# Designing a minibinder for dihydrofolate reductase type 1 from Tn4003

Target sequence: MTLSIIVAHDKQRVIGYQNQLPWHLPNDLKHIKQLTTGNTLVMARKTFNSIGKPLPNRRNVVLTNQASFHHEGVDVINSLDEIKELSGHVFIFGGQTLYEAMIDQVDDMYITVIDGKFQGDTFFPPYTFENWEVESSVEGQLDEKNTIPHTFLHLVRRKGK

Starting minibinder: MLTKEEAKKMFQEAVEAGYDVLYAISQATQLAMFSGLKETADKLAKAKEELDKFLEKVFDELYNKLKEKYGF

Predicted complex (target, then binder):
């Protein structure tokens, strides 16, 4: 099993405001789809509510203690320990509490850094490049539909960290 | 009288419908945010949070009663 974080955060590590993304950036959605197709997403129920439907062509797993939760096309787990029982390439897809619980356990992180400062009420946990090596850094292309500067980072945990 | 399978299906459809409403409110909230309608976005986000808590409580209570009655 390979365990990754996938996240977009702004310059102050904002990831959301009122259970929504504060930005509109179709390139990030495309990036997420390209990385996670054929693999597995694990997300908190509130994150699932924000996307509204399971993303196609991949396994969608929702972590919740809500016994009644059900959605067609979604697998449900009730504890963080069940993540370790998943197979293949698993991407932690948020929100804040799940990122906080998992950042010390993942092998690598795919981070979209949004070059802006947005109002937010949820944040990605702090991290340091002393612990993370930049495997790749690619500037996102701007166009009529993608007007916010952004960078796609792939960070791999440094040996022994 | 419903069978176990019929009751489970009806329950699951009710749960999905409830969460579809939360998603619709999320879409409206995002539209309000991107349109600069901060007060409206705040009201919608608050309404969504209150509805989410209500649905969680009601659906969990109903699930527990159905689980006891039908054995699923």
């Amino acid at each position: 099993m390979t365990l990754s974080i996938i996240v977009a955060h702004d310059k102050q590590r904002v990831i959301g405001y009122q259970n929504q993304l504060p930005w509109h950036l179709p390139n990030d959605l495309k990036h997420i789809k390209q990385l996670t197709t054929g693999n597995t997403l694990v997300m908190a129920r509130k994150t699932f509510n924000s996307i509204g439907k399971p993303l196609p062509n991949r396994r969608n797993v929702v972590l919740t203690n809500q016994a009644s939760f059900h959605h067609e096309g979604v697998d449900v787990i009730n504890s963080l320990d069940e993540i370790k029982e998943l197979s293949g390439h698993v991407f932690i897809f948020g929100g804040q509490t799940l990122y906080e619980a998992m950042i010390d356990q993942v092998d690598d992180m795919y981070i979209t850094v949004i070059d802006g400062k947005f109002q937010g009420d949820t944040f990605f946990p702090p991290y340091t490049f002393e612990n993370w090596e930049v495997e790749s850094s690619v500037e996102g292309q701007l166009d009529e539909k993608n007007t916010i500067p952004h960078t796609f980072l792939h960070l791999v945990r440094r040996k022994g960290k | 009288m419903l069978t176990k399978e019929e009751a489970k299906k009806m329950f699951q459809e009710a749960v999905e419908a409830g969460y579809d409403v939360l998603y619709a409110i999320s879409q409206a909230t995002q539209l309000a945010m991107f349109s600069g309608l901060k007060e409206t976005a705040d009201k919608l986000a608050k309404a969504k949070e209150e509805l989410d808590k209500f649905l969680e409580k009601v659906f969990d209570e109903l699930y527990n009663k159905l689980k006891e009655k039908y054995g699923f």

Every structure and binding outcome here comes from computation, and none has been measured.

## The target's Q18, N49 and H70 regions

Problem: In trial 1, does D42S improve the binder's predicted affinity?

Solution: No, predicted affinity is steady. D42, on the binder's second helix, hydrogen-bonds to target Q18, whereas the shorter serine only grazes it. That bond appears dispensable here. The starting design remains the baseline, the best design so far.

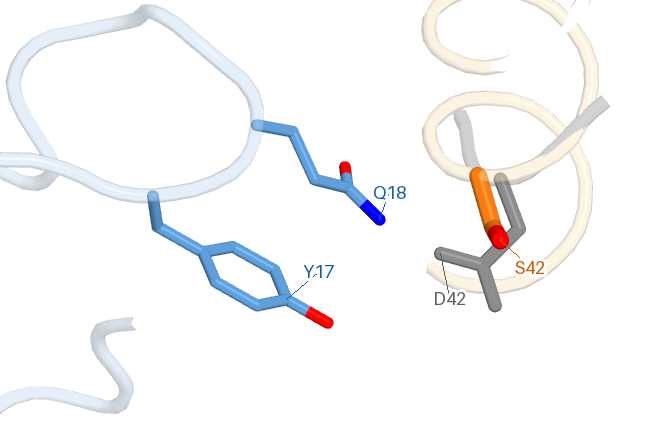
D42S beside target Y17 and Q18, with the old side chain gray, the new one orange and target residues blue. In every panel, a dashed line is a polar contact in that particular model; some don't hold up in repeat predictions, and the text doesn't count them.

Problem: Trial 2 makes Q12E. Is a gain, a loss or no change predicted?

Solution: Essentially no change. Glutamine and glutamate are similar in shape, and either rests against target H70 from the binder's first helix. The added charge brings no evident benefit, and the baseline stays.

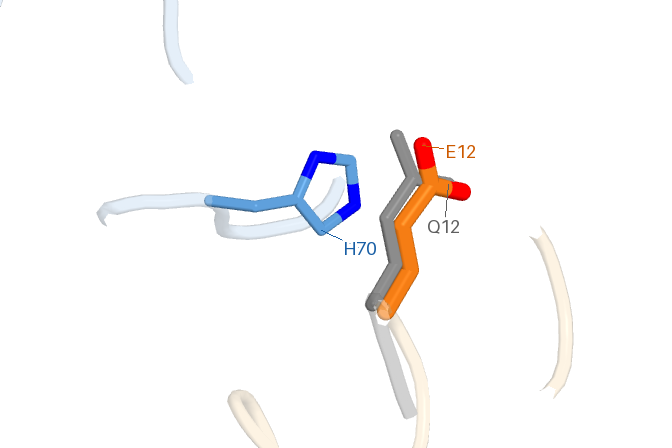
Q12E beside target H70.

Problem: Trial 3 combines E16K, D42K and Y63R. Does this hurt predicted binding?

Solution: Yes, modelled binding suffers severely. In the baseline, binder E16 hydrogen-bonds to target H70 and the E72 backbone, D42 bonds to target Q18, and Y63 lies against target A67 and S68. The variant cannot be placed reliably, so its contacts are unknown. Three new positive charges may disrupt these sites, but none can be blamed individually. All are discarded.

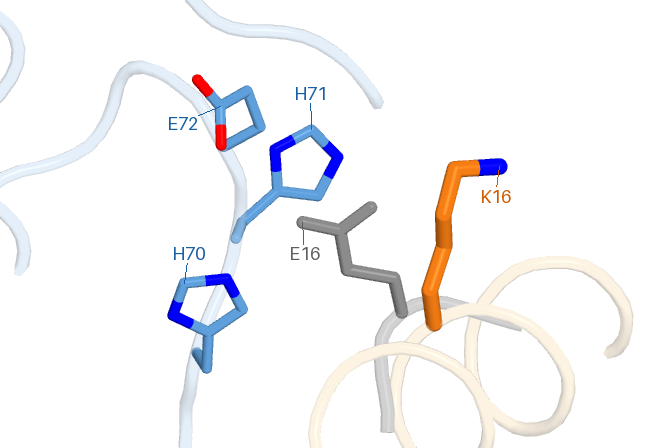
E16K near target H70, H71 and E72, with the variant laid onto the earlier design's pose.

Problem: Is predicted binding increased, decreased or unchanged by L22A in trial 4?

Solution: Decreased. L22, on the binder's first helix, only brushes target N49, yet with alanine the binding arrangement becomes uncertain. So light a contact does not explain the loss; leucine may help support the binder's own structure. L22 stays.

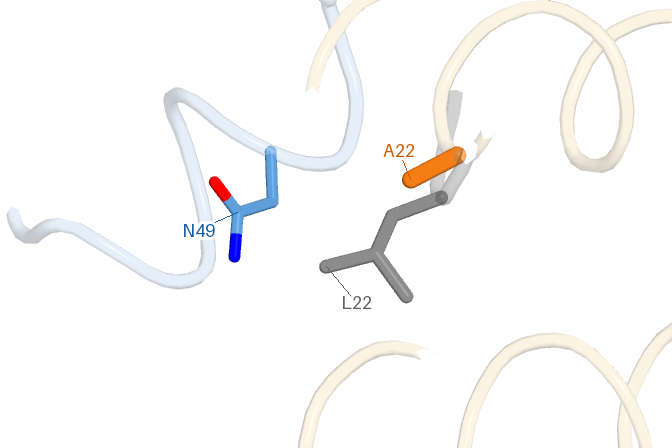
L22A near target N49.

## Around the target's N19 and R45–G52

Problem: Do K48Y and E56Q, on the binder's second helix, improve predicted affinity in trial 5?

Solution: Yes, predicted affinity improves. Binder K48 only skims target N19, Q20 and S50, while tyrosine settles against N19. Binder Q56 gives up glutamate's salt bridge to target R45 but lies against both R45 and Q66. Binder Q30 and E49 gain hydrogen bonds to the target's L21 backbone and N19, respectively, and binder M33 leaves target Q20.

The broad aromatic ring may seat this helix better, although neither substitution is tested alone. The pair enters the baseline.

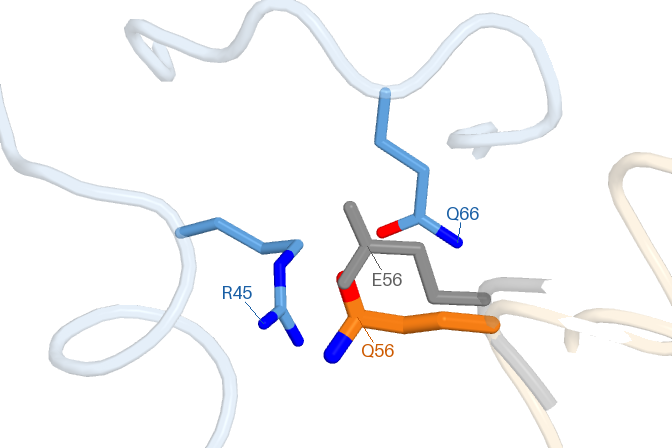
E56Q beside target R45 and Q66.

Problem: Gain, loss or no change in predicted binding from E16K, L22M and Y48R in trial 6?

Solution: Loss. Binder K16 keeps none of glutamate's bonds to the target's H70 loop, and M22 has no lasting target contact. Binder R48 trades the ring's contact with target N19 for a hydrogen bond to the N49 backbone. Binder M33 regains target Q20, but Y23 loses target S50, and Q30 loses target Q20 and L21.

Lysine could relieve the repulsion between binder E16 and target E72, but it cannot accept hydrogen bonds as glutamate does, which may contribute to the loss. The baseline stays.

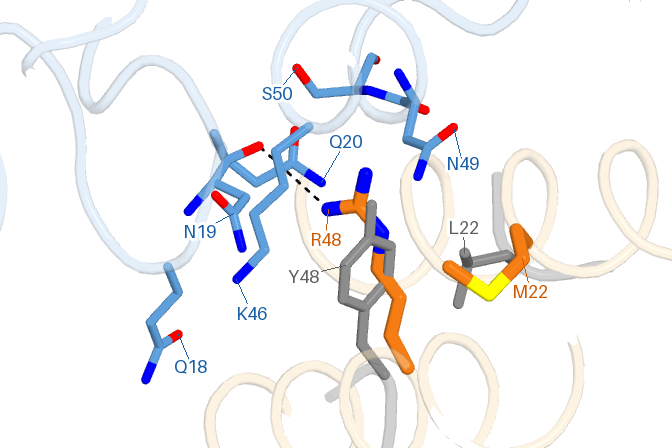
Y48R and L22M near target Q18, N19, Q20, K46, N49 and S50.

Problem: Trial 7 brings Y23Q, Q56W and F59H. Are they expected to hurt binding?

Solution: No, the set is essentially neutral in the prediction. Binder Y23 covers target S50, I51 and G52, whereas glutamine touches only G52 and bonds to its backbone. Binder W56 meets target R45 and Q66 as glutamine does, and position 59 stays peripheral. Binder M33 regains target Q20, while the bonds from binder Y19 to target Q66 and binder Q30 to target L21 disappear. Gains and losses may cancel, and nothing is kept.

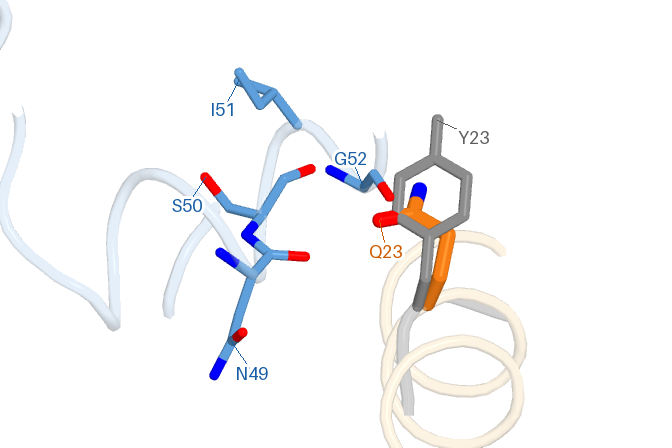
Y23Q beside target N49, S50, I51 and G52.

## The target's Q66–E72 loop

Problem: Classify predicted binding after Q12T, Q30D and Y63E in trial 8: increased, decreased or unchanged?

Solution: Greatly decreased. In the baseline, binder Q12 meets target H70, Q30 meets target Q20 and L21, and Y63 covers target A67 and S68. No dependable complex emerges for the variant. Shorter side chains may fail to reach, and glutamate lacks tyrosine's flat surface, but these possibilities cannot be separated. The baseline stays.

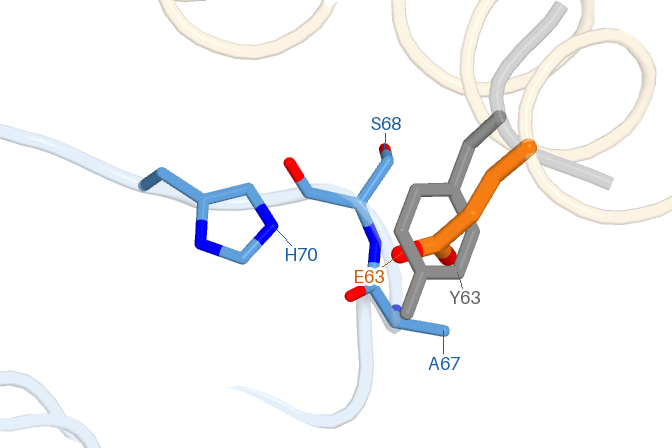
Y63E near target A67, S68 and H70.

Problem: Does F59S improve predicted affinity in trial 9?

Solution: No, predicted affinity holds steady. F59, on the binder's second helix, just grazes target S68, and serine just grazes Q66 and S68. Removing the ring costs little, suggesting that this position contributes little to the interface. F59 is retained.

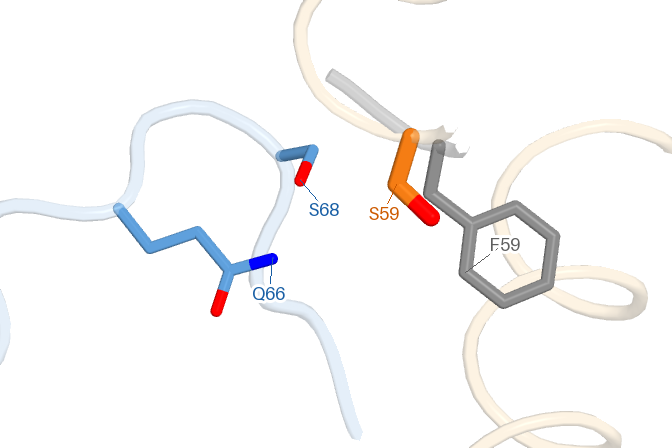
F59S near target Q66 and S68.

Problem: Trial 10 pairs D42E with Y63W. Is a gain, a loss or no change predicted?

Solution: A loss. The longer binder E42 no longer hydrogen-bonds to target Q18, while W63 still lies against target A67 and S68. Binder Q30 loses its bond to target L21, and M33 regains target Q20. Since D42S loses the Q18 bond harmlessly, that alone is an unlikely cause. Either larger side chain could fit poorly, and neither is kept.

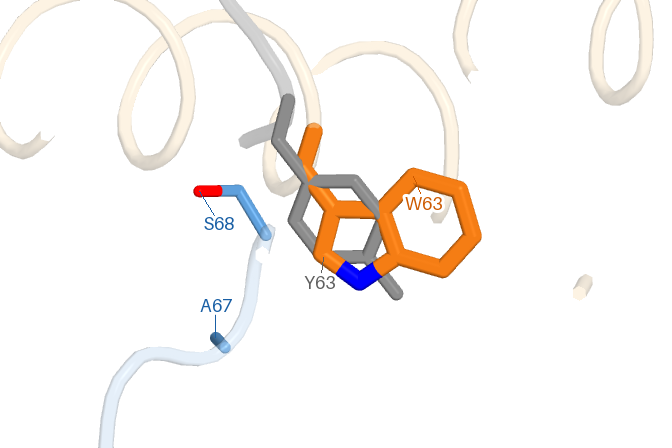
Y63W beside target A67 and S68.

Problem: Trial 11 makes Q12E on the current baseline. Does it hurt predicted binding?

Solution: No, it is essentially neutral. Binder E12 preserves the contact with target H70. Binder Q30's bond to the target's L21 backbone disappears, which suggests that this bond matters little. The baseline is unchanged.

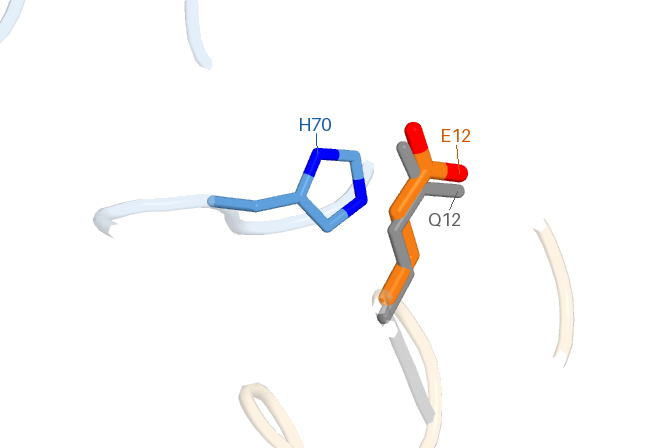
Q12E next to target H70.

## The target's Y17–L21 stretch

Problem: Is predicted binding increased, decreased or unchanged by E49D in trial 12?

Solution: Essentially unchanged. E49, on the binder's second helix, hydrogen-bonds to target N19 and forms a salt bridge with target K46. The shorter aspartate keeps only the N19 bond, and binder Q30 again loses its bond to target L21. The salt bridge appears to add little, perhaps because water competes for surface charges. E49 stays.

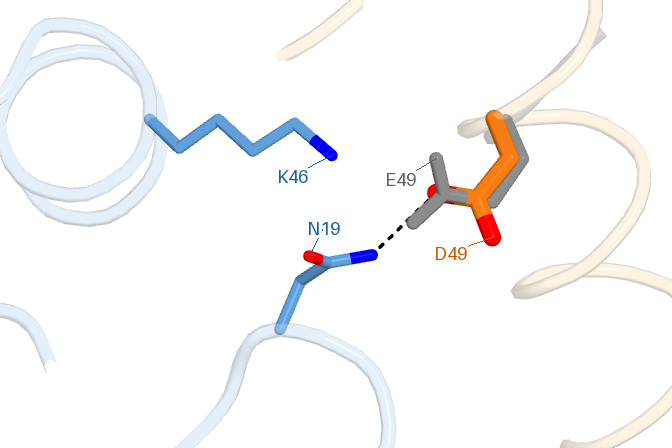
E49D near target N19 and K46.

Problem: Do Q12E, Q30K and A41Q together improve predicted affinity in trial 13?

Solution: Yes, predicted affinity rises. Binder E12 still touches target H70. Binder K30 keeps the contact with target Q20 but drops the L21 bond, and M33 returns to target Q20. On the binder's second helix, A41 hardly reaches target Q18, whereas glutamine's longer, polar side chain hydrogen-bonds to it.

Q12E is neutral alone, so the gain probably involves K30, Q41 or both. All three join the baseline.

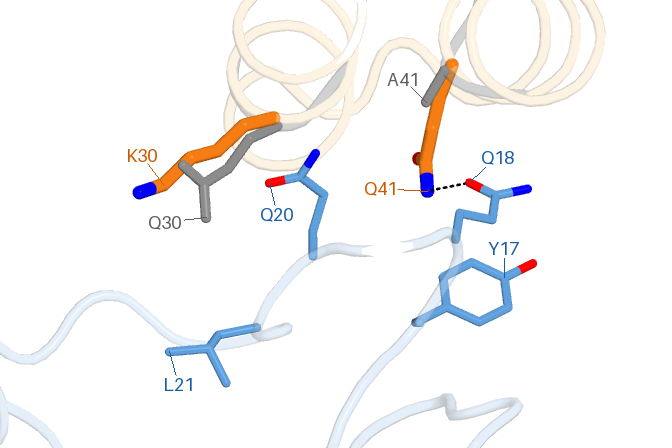
Q30K and A41Q near target Y17, Q18, Q20 and L21.

## The target's H70 and W23 loops

Problem: Gain, loss or no change in predicted binding from Y19Q in trial 14?

Solution: Gain. Y19, on the binder's first helix, rests against target N49 and hydrogen-bonds to target Q66. Glutamine exchanges these contacts for a hydrogen bond to the target's H70 backbone. The gain belongs to this one substitution, plausibly because a slimmer, flexible amide suits the loop's backbone better than a bulky ring. Q19 is carried forward.

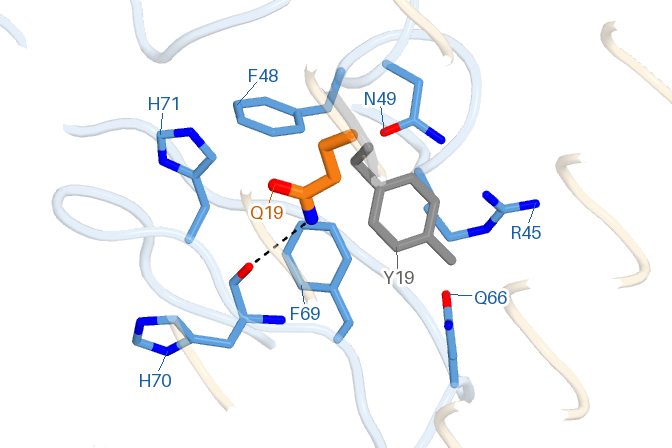
Y19Q among target R45, F48, N49, Q66, F69, H70 and H71.

Problem: Do E16N and Y63H hurt predicted binding in trial 15?

Solution: Yes, modelled binding suffers. Binder E16 bonds to target H70 and the E72 backbone, but the shorter asparagine only brushes H70 and H71. Binder H63 keeps tyrosine's contact with target S68 and loses A67. Reduced reach at either position could be responsible. The baseline stays.

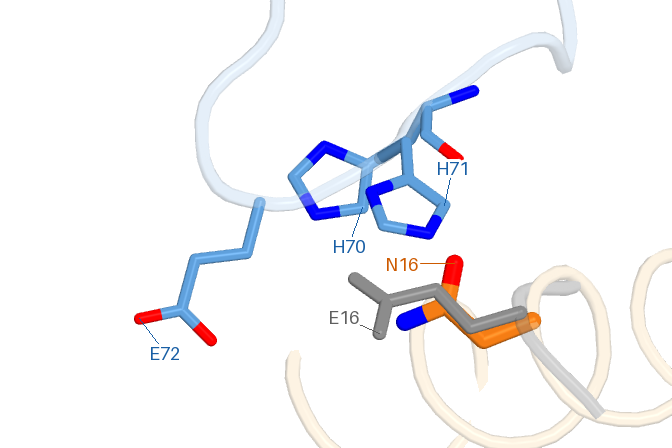
E16N near target H70, H71 and E72.

Problem: Classify the predicted effect of F34L and Q41M on binding in trial 16: increased, decreased or unchanged?

Solution: Decreased. F34, on the binder's first helix, spans target P22, W23 and H24, while leucine reaches only H24. Binder M41 lies against target Y17 and lacks glutamine's hydrogen bond to Q18. Losing the aromatic surface, the polar bond or both may explain the result. Neither substitution is kept.

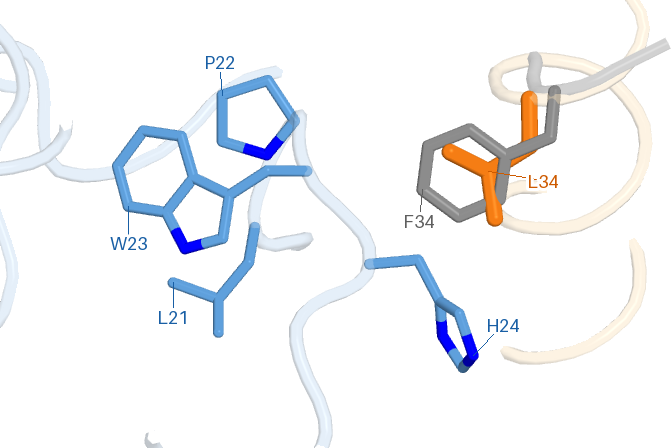
F34L near target L21, P22, W23 and H24.

## What this target wants from a binder

The best design comes from trial 14 and carries Q12E, Y19Q, Q30K, A41Q, K48Y and E56Q. It is predicted to bind far better than the starting design, with a confidently modelled interface.

Final sequence: MLTKEEAKKMFEEAVEAGQDVLYAISQATKLAMFSGLKETQDKLAKAYEELDKFLQKVFDELYNKLKEKYGF

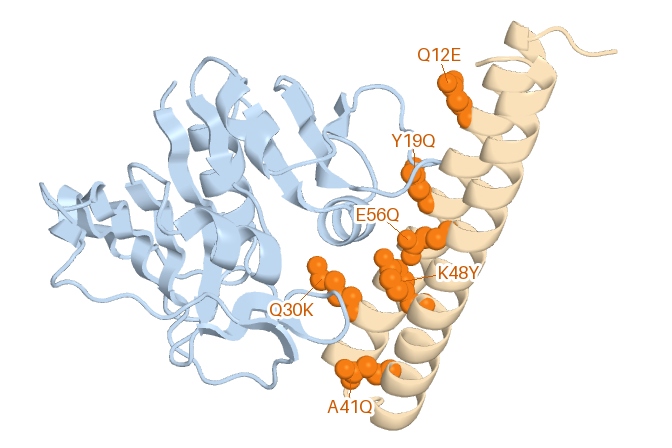
The final complex, with the target pale blue, the binder pale orange and side chains that differ from the start as orange spheres.

Along the target's Q66–E72 loop, the predictions favor binder glutamine at 19, glutamate at 16 for hydrogen bonding, and tyrosine at 63 over target A67 and S68. Along the target's Y17–H24 stretch, they favor a long polar glutamine at binder position 41, aromatic rings at 34 and 48, and lysine at 30, with glutamine at 56 facing target R45. Of these preferences, only Q19 is isolated by a single substitution. Binder D52 and D60 also form polar contacts, with target R45 and S68 respectively, but are untested.

The predictions argue against trimming binder L22 to alanine. Every variant that replaces binder E16 or Y63 also fares worse, though always alongside other substitutions. There is more freedom elsewhere in the binder: glutamine or glutamate at 12, serine at 42 or 59, and aspartate at 49 each leave predicted binding about the same.